Q: A glycine on one helix of our target, an anti-sigma factor antagonist from an Acidobacteriota bacterium, leaves an opening among the neighbouring side chains. Here is the target: MNSTDASLPRLRLRVGAKEDATVVECSGRLTADVAAILRNEVRDLIPRSKRIIIDLTDLTHMDSSGLGVLVGLYVSARRASCELRLVNLNKQVRELLGMTNLLSVFEACGEYFIKMP

And here is the starting minibinder: QFDVDDFDQKSWKYFFRAFREFTERFRRTGDRALLRRHIRKIRRKLGPSAAELAAELQELLVEALQ

Predicted starting complex, target first:
Amino acid sequence: MNSTDASLPRLRLRVGAKEDATVVECSGRLTADVAAILRNEVRDLIPRSKRIIIDLTDLTHMDSSGLGVLVGLYVSARRASCELRLVNLNKQVRELLGMTNLLSVFEACGEYFIKMP
Amino acid sequence: QFDVDDFDQKSWKYFFRAFREFTERFRRTGDRALLRRHIRKIRRKLGPSAAELAAELQELLVEALQ
Repeated sequence: MNSTDASLPRLRLRVGAKEDATVVECSGRLTADVAAILRNEVRDLIPRSKRIIIDLTDLTHMDSSGLGVLVGLYVSARRASCELRLVNLNKQVRELLGMTNLLSVFEACGEYFIKMP
Repeated sequence: QFDVDDFDQKSWKYFFRAFREFTERFRRTGDRALLRRHIRKIRRKLGPSAAELAAELQELLVEALQ
């Protein structure tokens, strides 16, 4: 899906709760021009949450800046003893994590990129 | 002056390429001098905030290899 339609925000977030986790649903593009939106939203949630799930099901594009935000949030959450998980990774996101050697590092740390219905 | 929150795409590409190269060498050799060399390289090219993030990722790698 091309997300160049000016009537739609390029990145859209929906924040909800599920059991003891805060769920952040990401739709559209996680790219340099909008990655700060995700960073700021999740950074504010970290001190108030035991668990955060970032749901990437409807993410259509991601670049290195988007990856930088996700990595920074992951590290920040771990330092704050907040469990942050990425779920529903598509092929492009998994390939980017693999190409940077991050996939194997996170898997060795016990991260399971599960699919959630 | 330079903040990771404001990094452009090229800076992030450099960051992740450097991390990949560091991990490949470190896993193969176990040479702990590579840890400091990687951080100095990132700090010189991208500044202290990027070096801090790289150090956090190094901690994850080291912990995972225990």

How do they meet?

A: That glycine, G68, lies against W12 and F16 of the binder's first helix. The binder's third helix covers target V71 and V75, and its loop residue D5 pairs with target R39 and R43. However plausible, all the structures and binding effects here are computed, not measured.

Q: Each mutant is compared with the best binder so far, the parent sequence. What does F7L/L57G do?

A: It is predicted to be strongly deleterious. Binder L57 rests against target V71 and L102, and glycine loses both contacts and probably loosens the third helix. The salt bridge from binder E52 to target R79 also goes. Loop position 7 has no lasting contact either way.

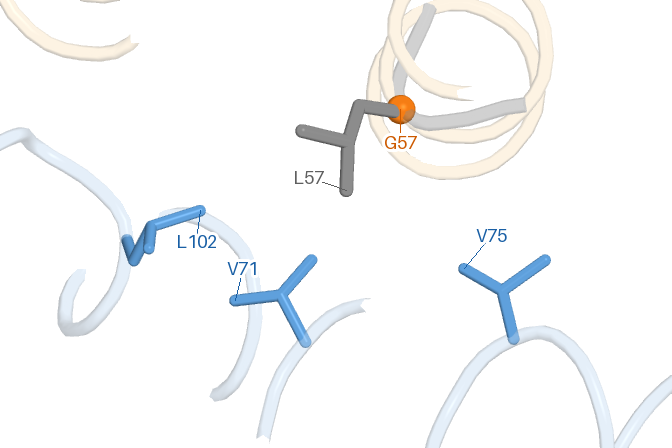
L57G beside target V71, V75 and L102, with the old side chain gray, the new one orange and target residues blue. Each close-up shows one of several predicted models, with close polar atoms joined by dashes; the discussion ignores those that don't recur across predictions.

Q: And F16H/T23R, in the first helix?

A: This too is predicted to be highly deleterious. Binder F16 fits among target L67, G68, V71, T100 and L102, while T23 hydrogen-bonds to target N101. The mutant cannot be placed reliably. Histidine may be too polar for that patch, though either swap could be responsible.

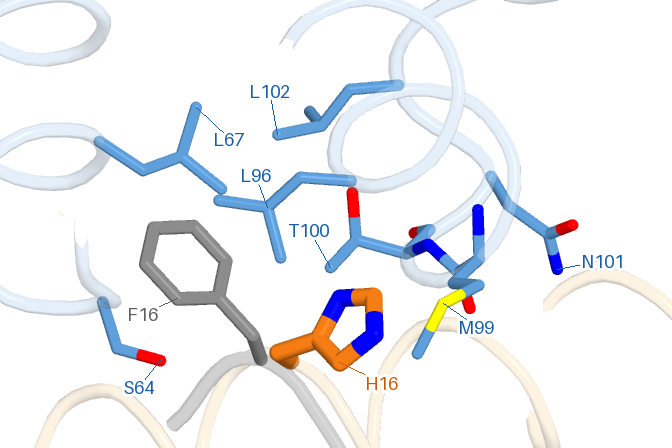
F16H laid onto the parent's pose, near target L67, T100 and L102.

Q: What about Q9S/W12Q?

A: The pair is predicted to be very deleterious. Binder Q9 ordinarily meets target D63, and W12 covers target S64, S65 and G68. With smaller side chains no dependable complex emerges, perhaps because this shallow surface needs a broad ring.

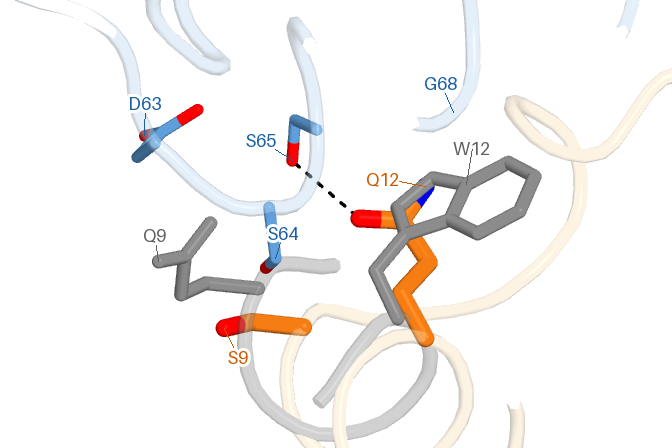
Q9S/W12Q near target D63, S64, S65 and G68.

Q: How does W12K/F19N fare?

A: It is predicted to be severely deleterious, and its placement is uncertain. The tryptophan over target G68 goes, as does the phenylalanine against target L102 and V105. Polar replacements presumably cover these surfaces poorly.

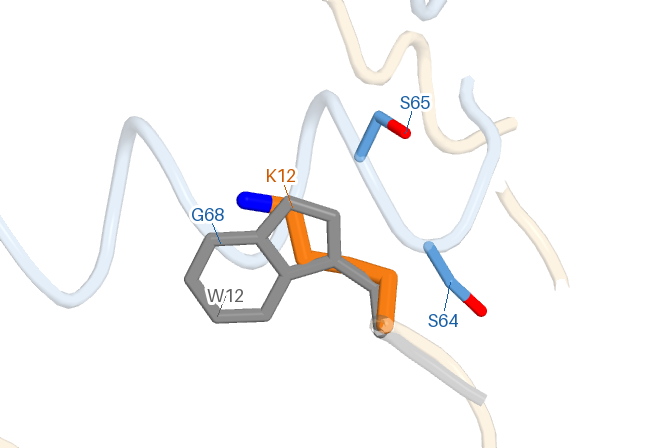
W12K superimposed on the parent's pose, by target S64, S65 and G68.

Q: F16L/I39V keeps both positions hydrophobic. What happens?

A: The mutant is predicted to be strongly deleterious. Binder L16 touches target S64, L67 and T100 but misses G68, V71 and L102, suggesting that size and shape matter here. Position 39, in the binder's second helix, has no sustained target contact, though it could affect folding.

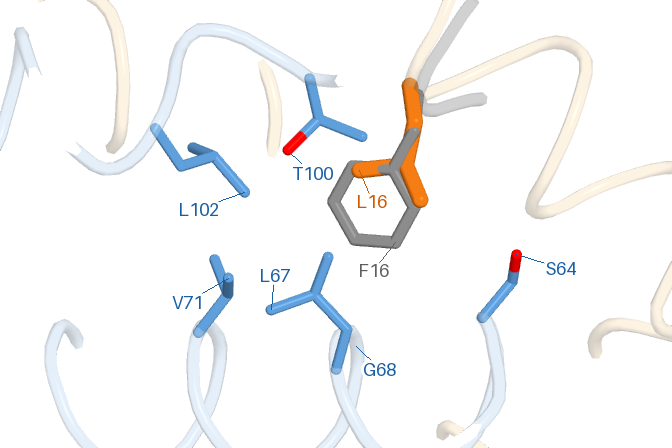
F16L among target S64, L67, G68, V71, T100 and L102.

Q: What comes of W12Q/L53T?

A: It is predicted to be markedly deleterious. Binder Q12 hydrogen-bonds to target S64 and S65 but leaves G68, and T53 only grazes target V71 and V75, where leucine sits snugly. New contacts from binder Q1 and D3 to target S76 and R39 apparently cannot repay the lost nonpolar packing.

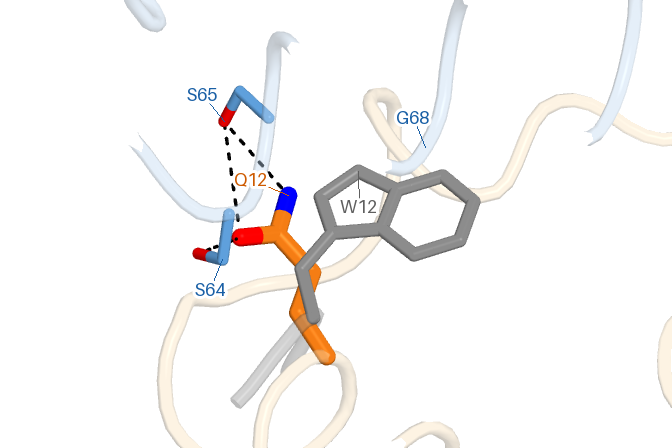
W12Q beside target S64, S65 and G68.

Q: And K13F/E56R?

A: That is predicted to be deleterious. Binder position 56 stays against target V75 but loses its salt bridge to R79, which a second arginine would likely repel. Position 13 just brushes target S64 either way, and a new contact between binder F2 and target V75 does not rescue the mutant.

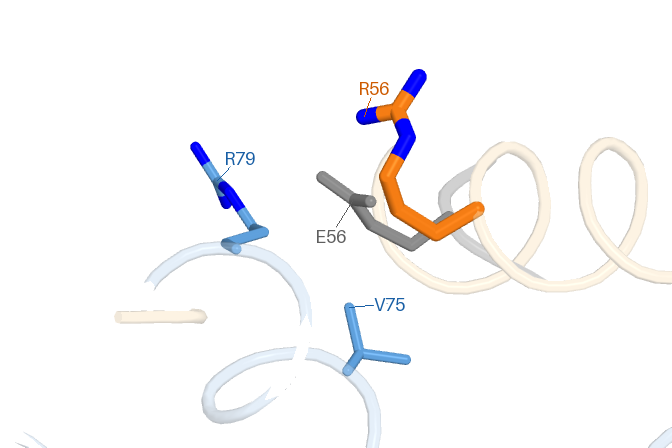
E56R with target V75 and R79.

Q: What does K13Y/F19S give?

A: It is predicted to be highly deleterious. Binder Y13 remains peripheral, but S19 no longer reaches target L102 or V105. Binder R20 also loses contact with target T100, and both R20 and T23 lose hydrogen bonds to target N101. The phenylalanine may therefore help seat its neighbours.

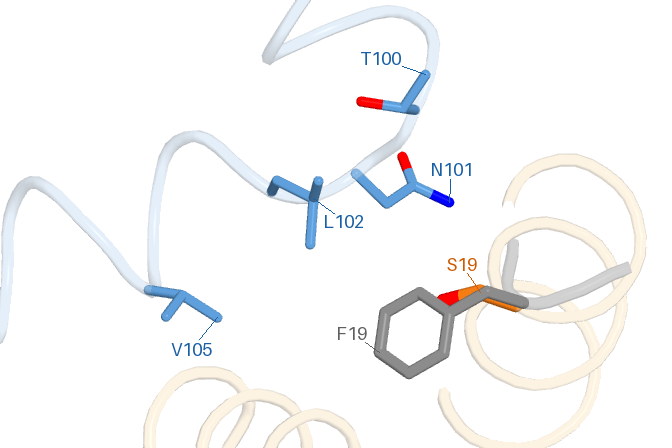
F19S near target T100, N101, L102 and V105.

Q: How about D8T/K13E?

A: This mutant is predicted to be beneficial and becomes the parent sequence. Before and after, the two positions only skim target S65 and S64, while binder F2 now settles against target V75 and R79. The swapped residues' own contacts do not explain the gain.

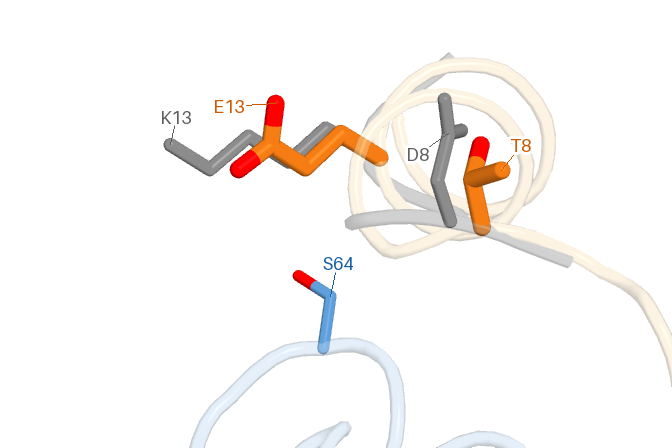
D8T/K13E with target S64.

Q: From that parent, what does E13R/F19M do?

A: It is predicted to be strongly deleterious. Binder R13 hardly meets target S64, M19 loses target L102, and T23 again drops its hydrogen bond to target N101. A flexible hydrophobic chain seems a poor substitute for the ring, although the charge reversal may contribute.

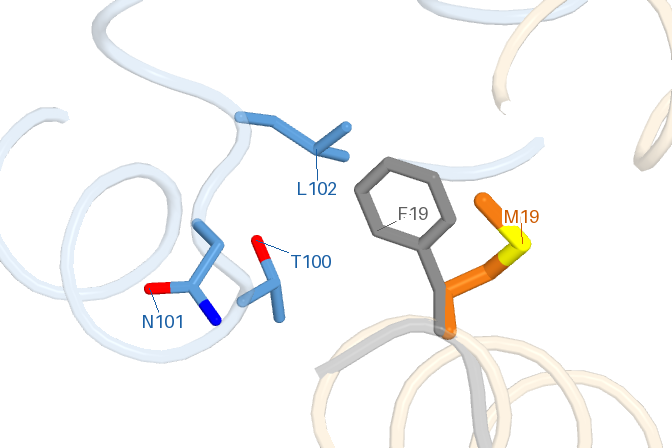
F19M beside target T100, N101 and L102.

Q: And F19T/T23E?

A: Together they are predicted to be very deleterious. Binder T19 falls short of target L102, and E23 touches target N101 without threonine's hydrogen bond. Either loss could matter.

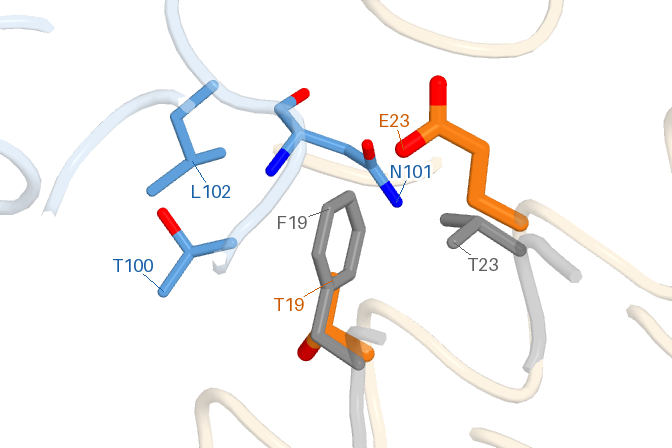
F19T/T23E near target T100, N101 and L102.

Q: What happens with W12Q/E56Y?

A: It is predicted to be severely deleterious, with no trustworthy arrangement of the complex. The binder gives up both the ring over target G68 and the acid paired with target R79, so tyrosine cannot be judged separately.

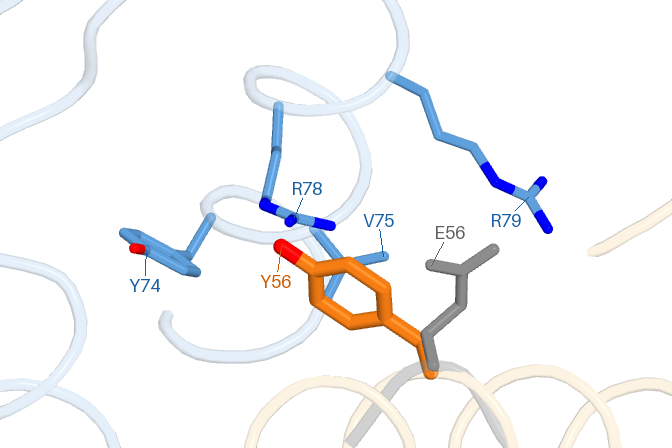
E56Y laid onto the parent's pose, near target Y74, V75, R78 and R79.

Q: T8H/A64Y changes positions toward opposite ends of the binder. What follows?

A: The mutant is predicted to be markedly deleterious. Binder H8 loses a faint touch on target S65, while Y64 lies more fully against target A108 than alanine does. These contacts leave so large a setback unexplained.

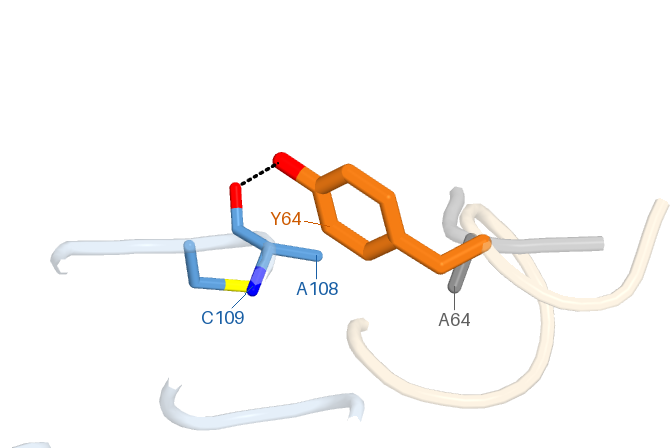
A64Y beside target A108 and C109.

Q: What about F2W/F16R?

A: It is predicted to be highly deleterious, and no reliable docking emerges. In the parent, binder F2 leans on target V75 and R79, and F16 fills the patch around target L67. Burying a charge there is probably costly, though the bulkier loop residue may add to the problem.

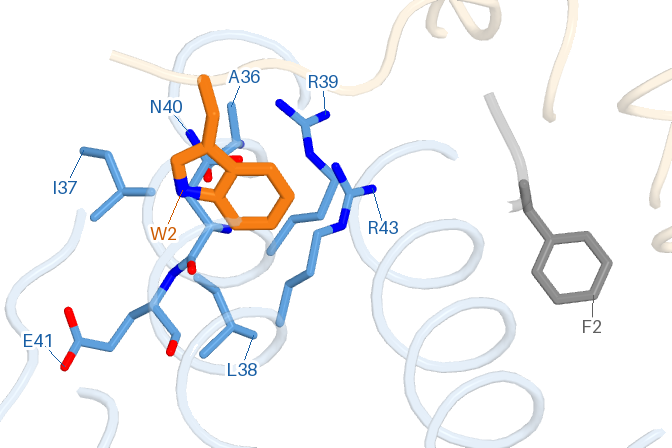
F2W superimposed on the parent's pose, near target R39, N40 and R43.

Q: How does S11Q/E56D turn out?

A: It is predicted to be beneficial, and both swaps enter the parent sequence. Binder D56 keeps the contact with target V75 and the salt bridge to R79, while binder F2 withdraws from both. Position 11 has no persistent contact. A shorter acid might form the bridge with less loss of flexibility, but the contacts show no clear cause.

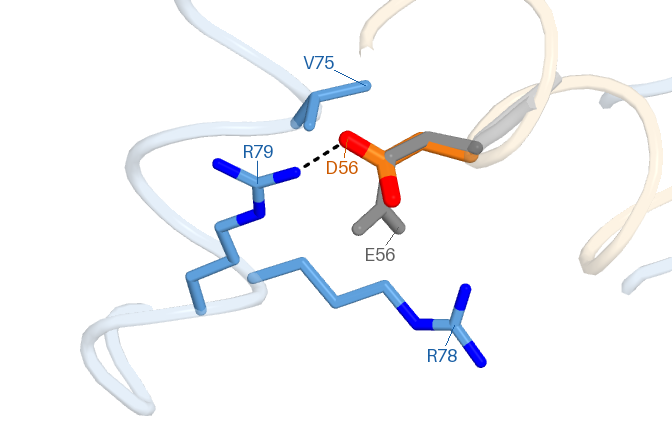
E56D with target V75, R78 and R79.

Q: And F16N/F19M?

A: This pair is predicted to be strongly deleterious, leaving the binder's position unresolved. Both rings beside target L102 disappear, which probably strips the centre of the hydrophobic interface.

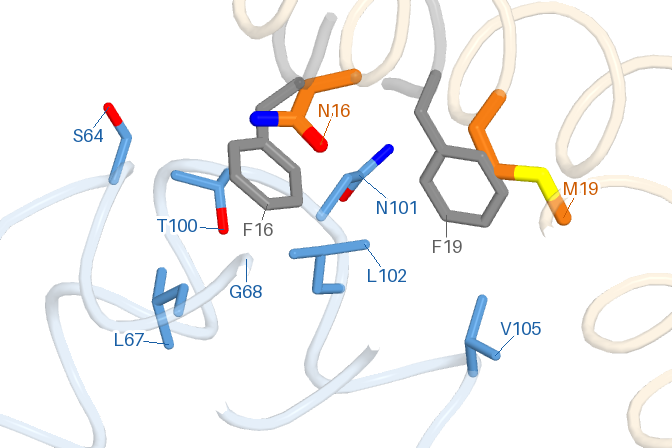
F16N/F19M near target L67, G68, T100 and L102.

Q: What does E13D/L60Y do?

A: It is predicted to be neutral, so the parent sequence stays. Binder D13 gains a hydrogen bond to target S64, while Q9 trades several contacts at target S64 and S65 for a bond from its own backbone. Binder Y60 keeps target R78 but exchanges Y74 and C109 for V75. Gains and losses may cancel.

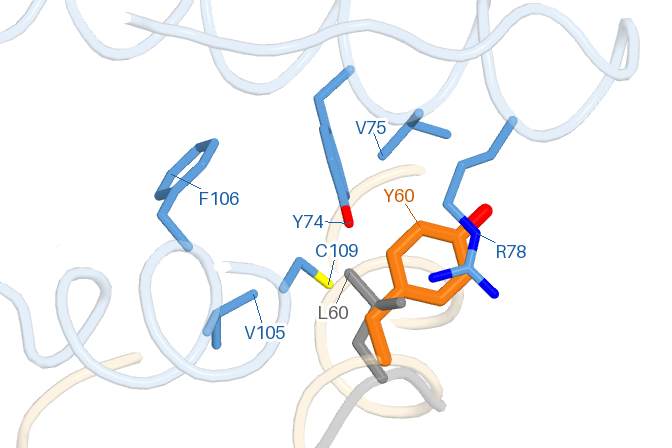
L60Y among target Y74, V75, R78 and C109.

Q: Q9N/E24D shortens two side chains in the first helix. With what result?

A: It is predicted to be beneficial and is carried forward. Binder N9 lies less closely against target S64 but keeps the contact with D63 and the hydrogen bonds to the S64 and S65 backbone and the S65 side chain. Binder D24 hydrogen-bonds to target N101, which glutamate scarcely touches. That bond may help, though neither swap appears alone.

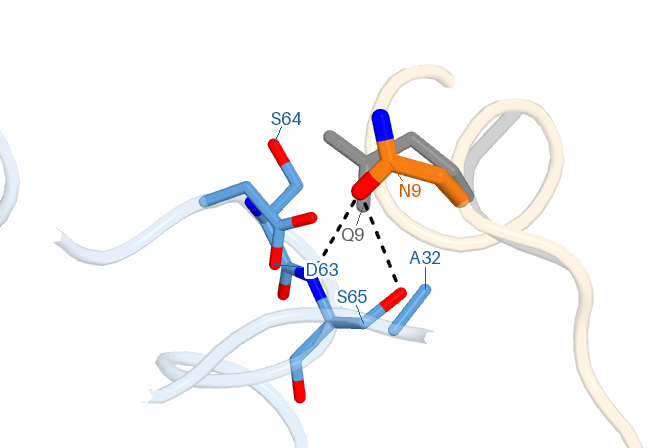
Q9N beside target A32, D63, S64 and S65.

Q: And Y14F/T23S?

A: The mutant is predicted to be neutral and is not kept. Binder S23 retains the hydrogen bond to target N101 without threonine's close packing, suggesting that the hydroxyl matters more than the methyl. Position 14 forms no stable target contact with either ring.

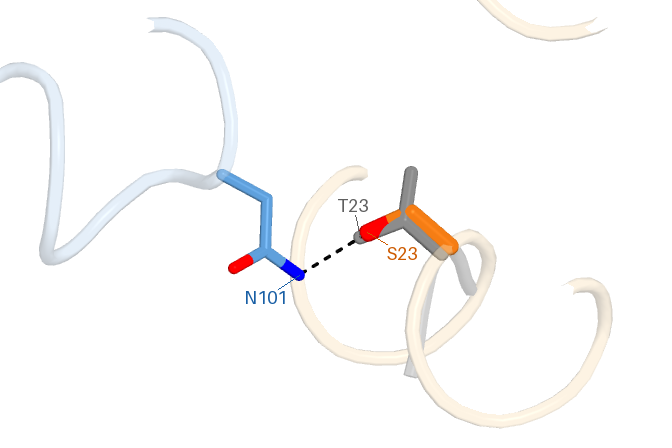
T23S with target N101.

Q: Which design comes out best overall?

A: The one carrying D8T/Q9N/S11Q/K13E/E24D/E56D, predicted to be far better than the start: QFDVDDFTNKQWEYFFRAFREFTDRFRRTGDRALLRRHIRKIRRKLGPSAAELAADLQELLVEALQ

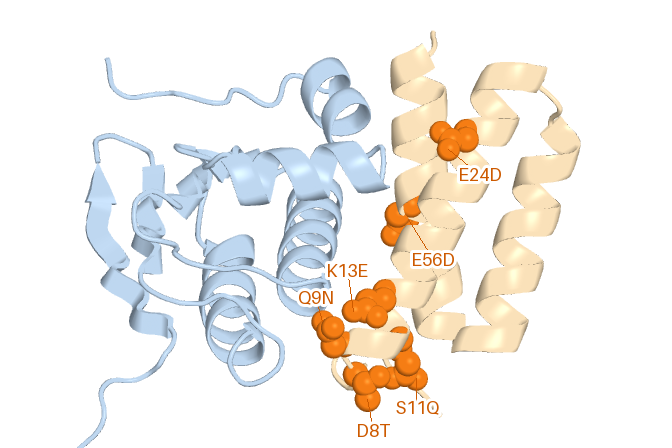
The whole final complex, with the target pale blue, the binder pale orange and side chains that differ from the start as orange spheres.

Q: So what does this target want from a binder?

A: The predictions favor aromatic rings along the binder's first helix: W12 over target S64, S65 and G68, F16 in the patch around target L67 and V71, and F19 against target L102. From the third helix, L53 and L57 add nonpolar cover around target V71.

Around that core, they favor short polar side chains: binder N9 at target S64 and S65, a hydroxyl at position 23 and aspartate at 24 for target N101, and acids facing arginines, with binder D5 at target R39 and R43, D56 at target R79, and E63 at target R78.

Because the swaps come in pairs, individual roles remain inferences. Still, the predictions argue against a positive charge at binder position 56, against small or polar residues at 53 and 57, and above all against giving up the rings at 12, 16 and 19.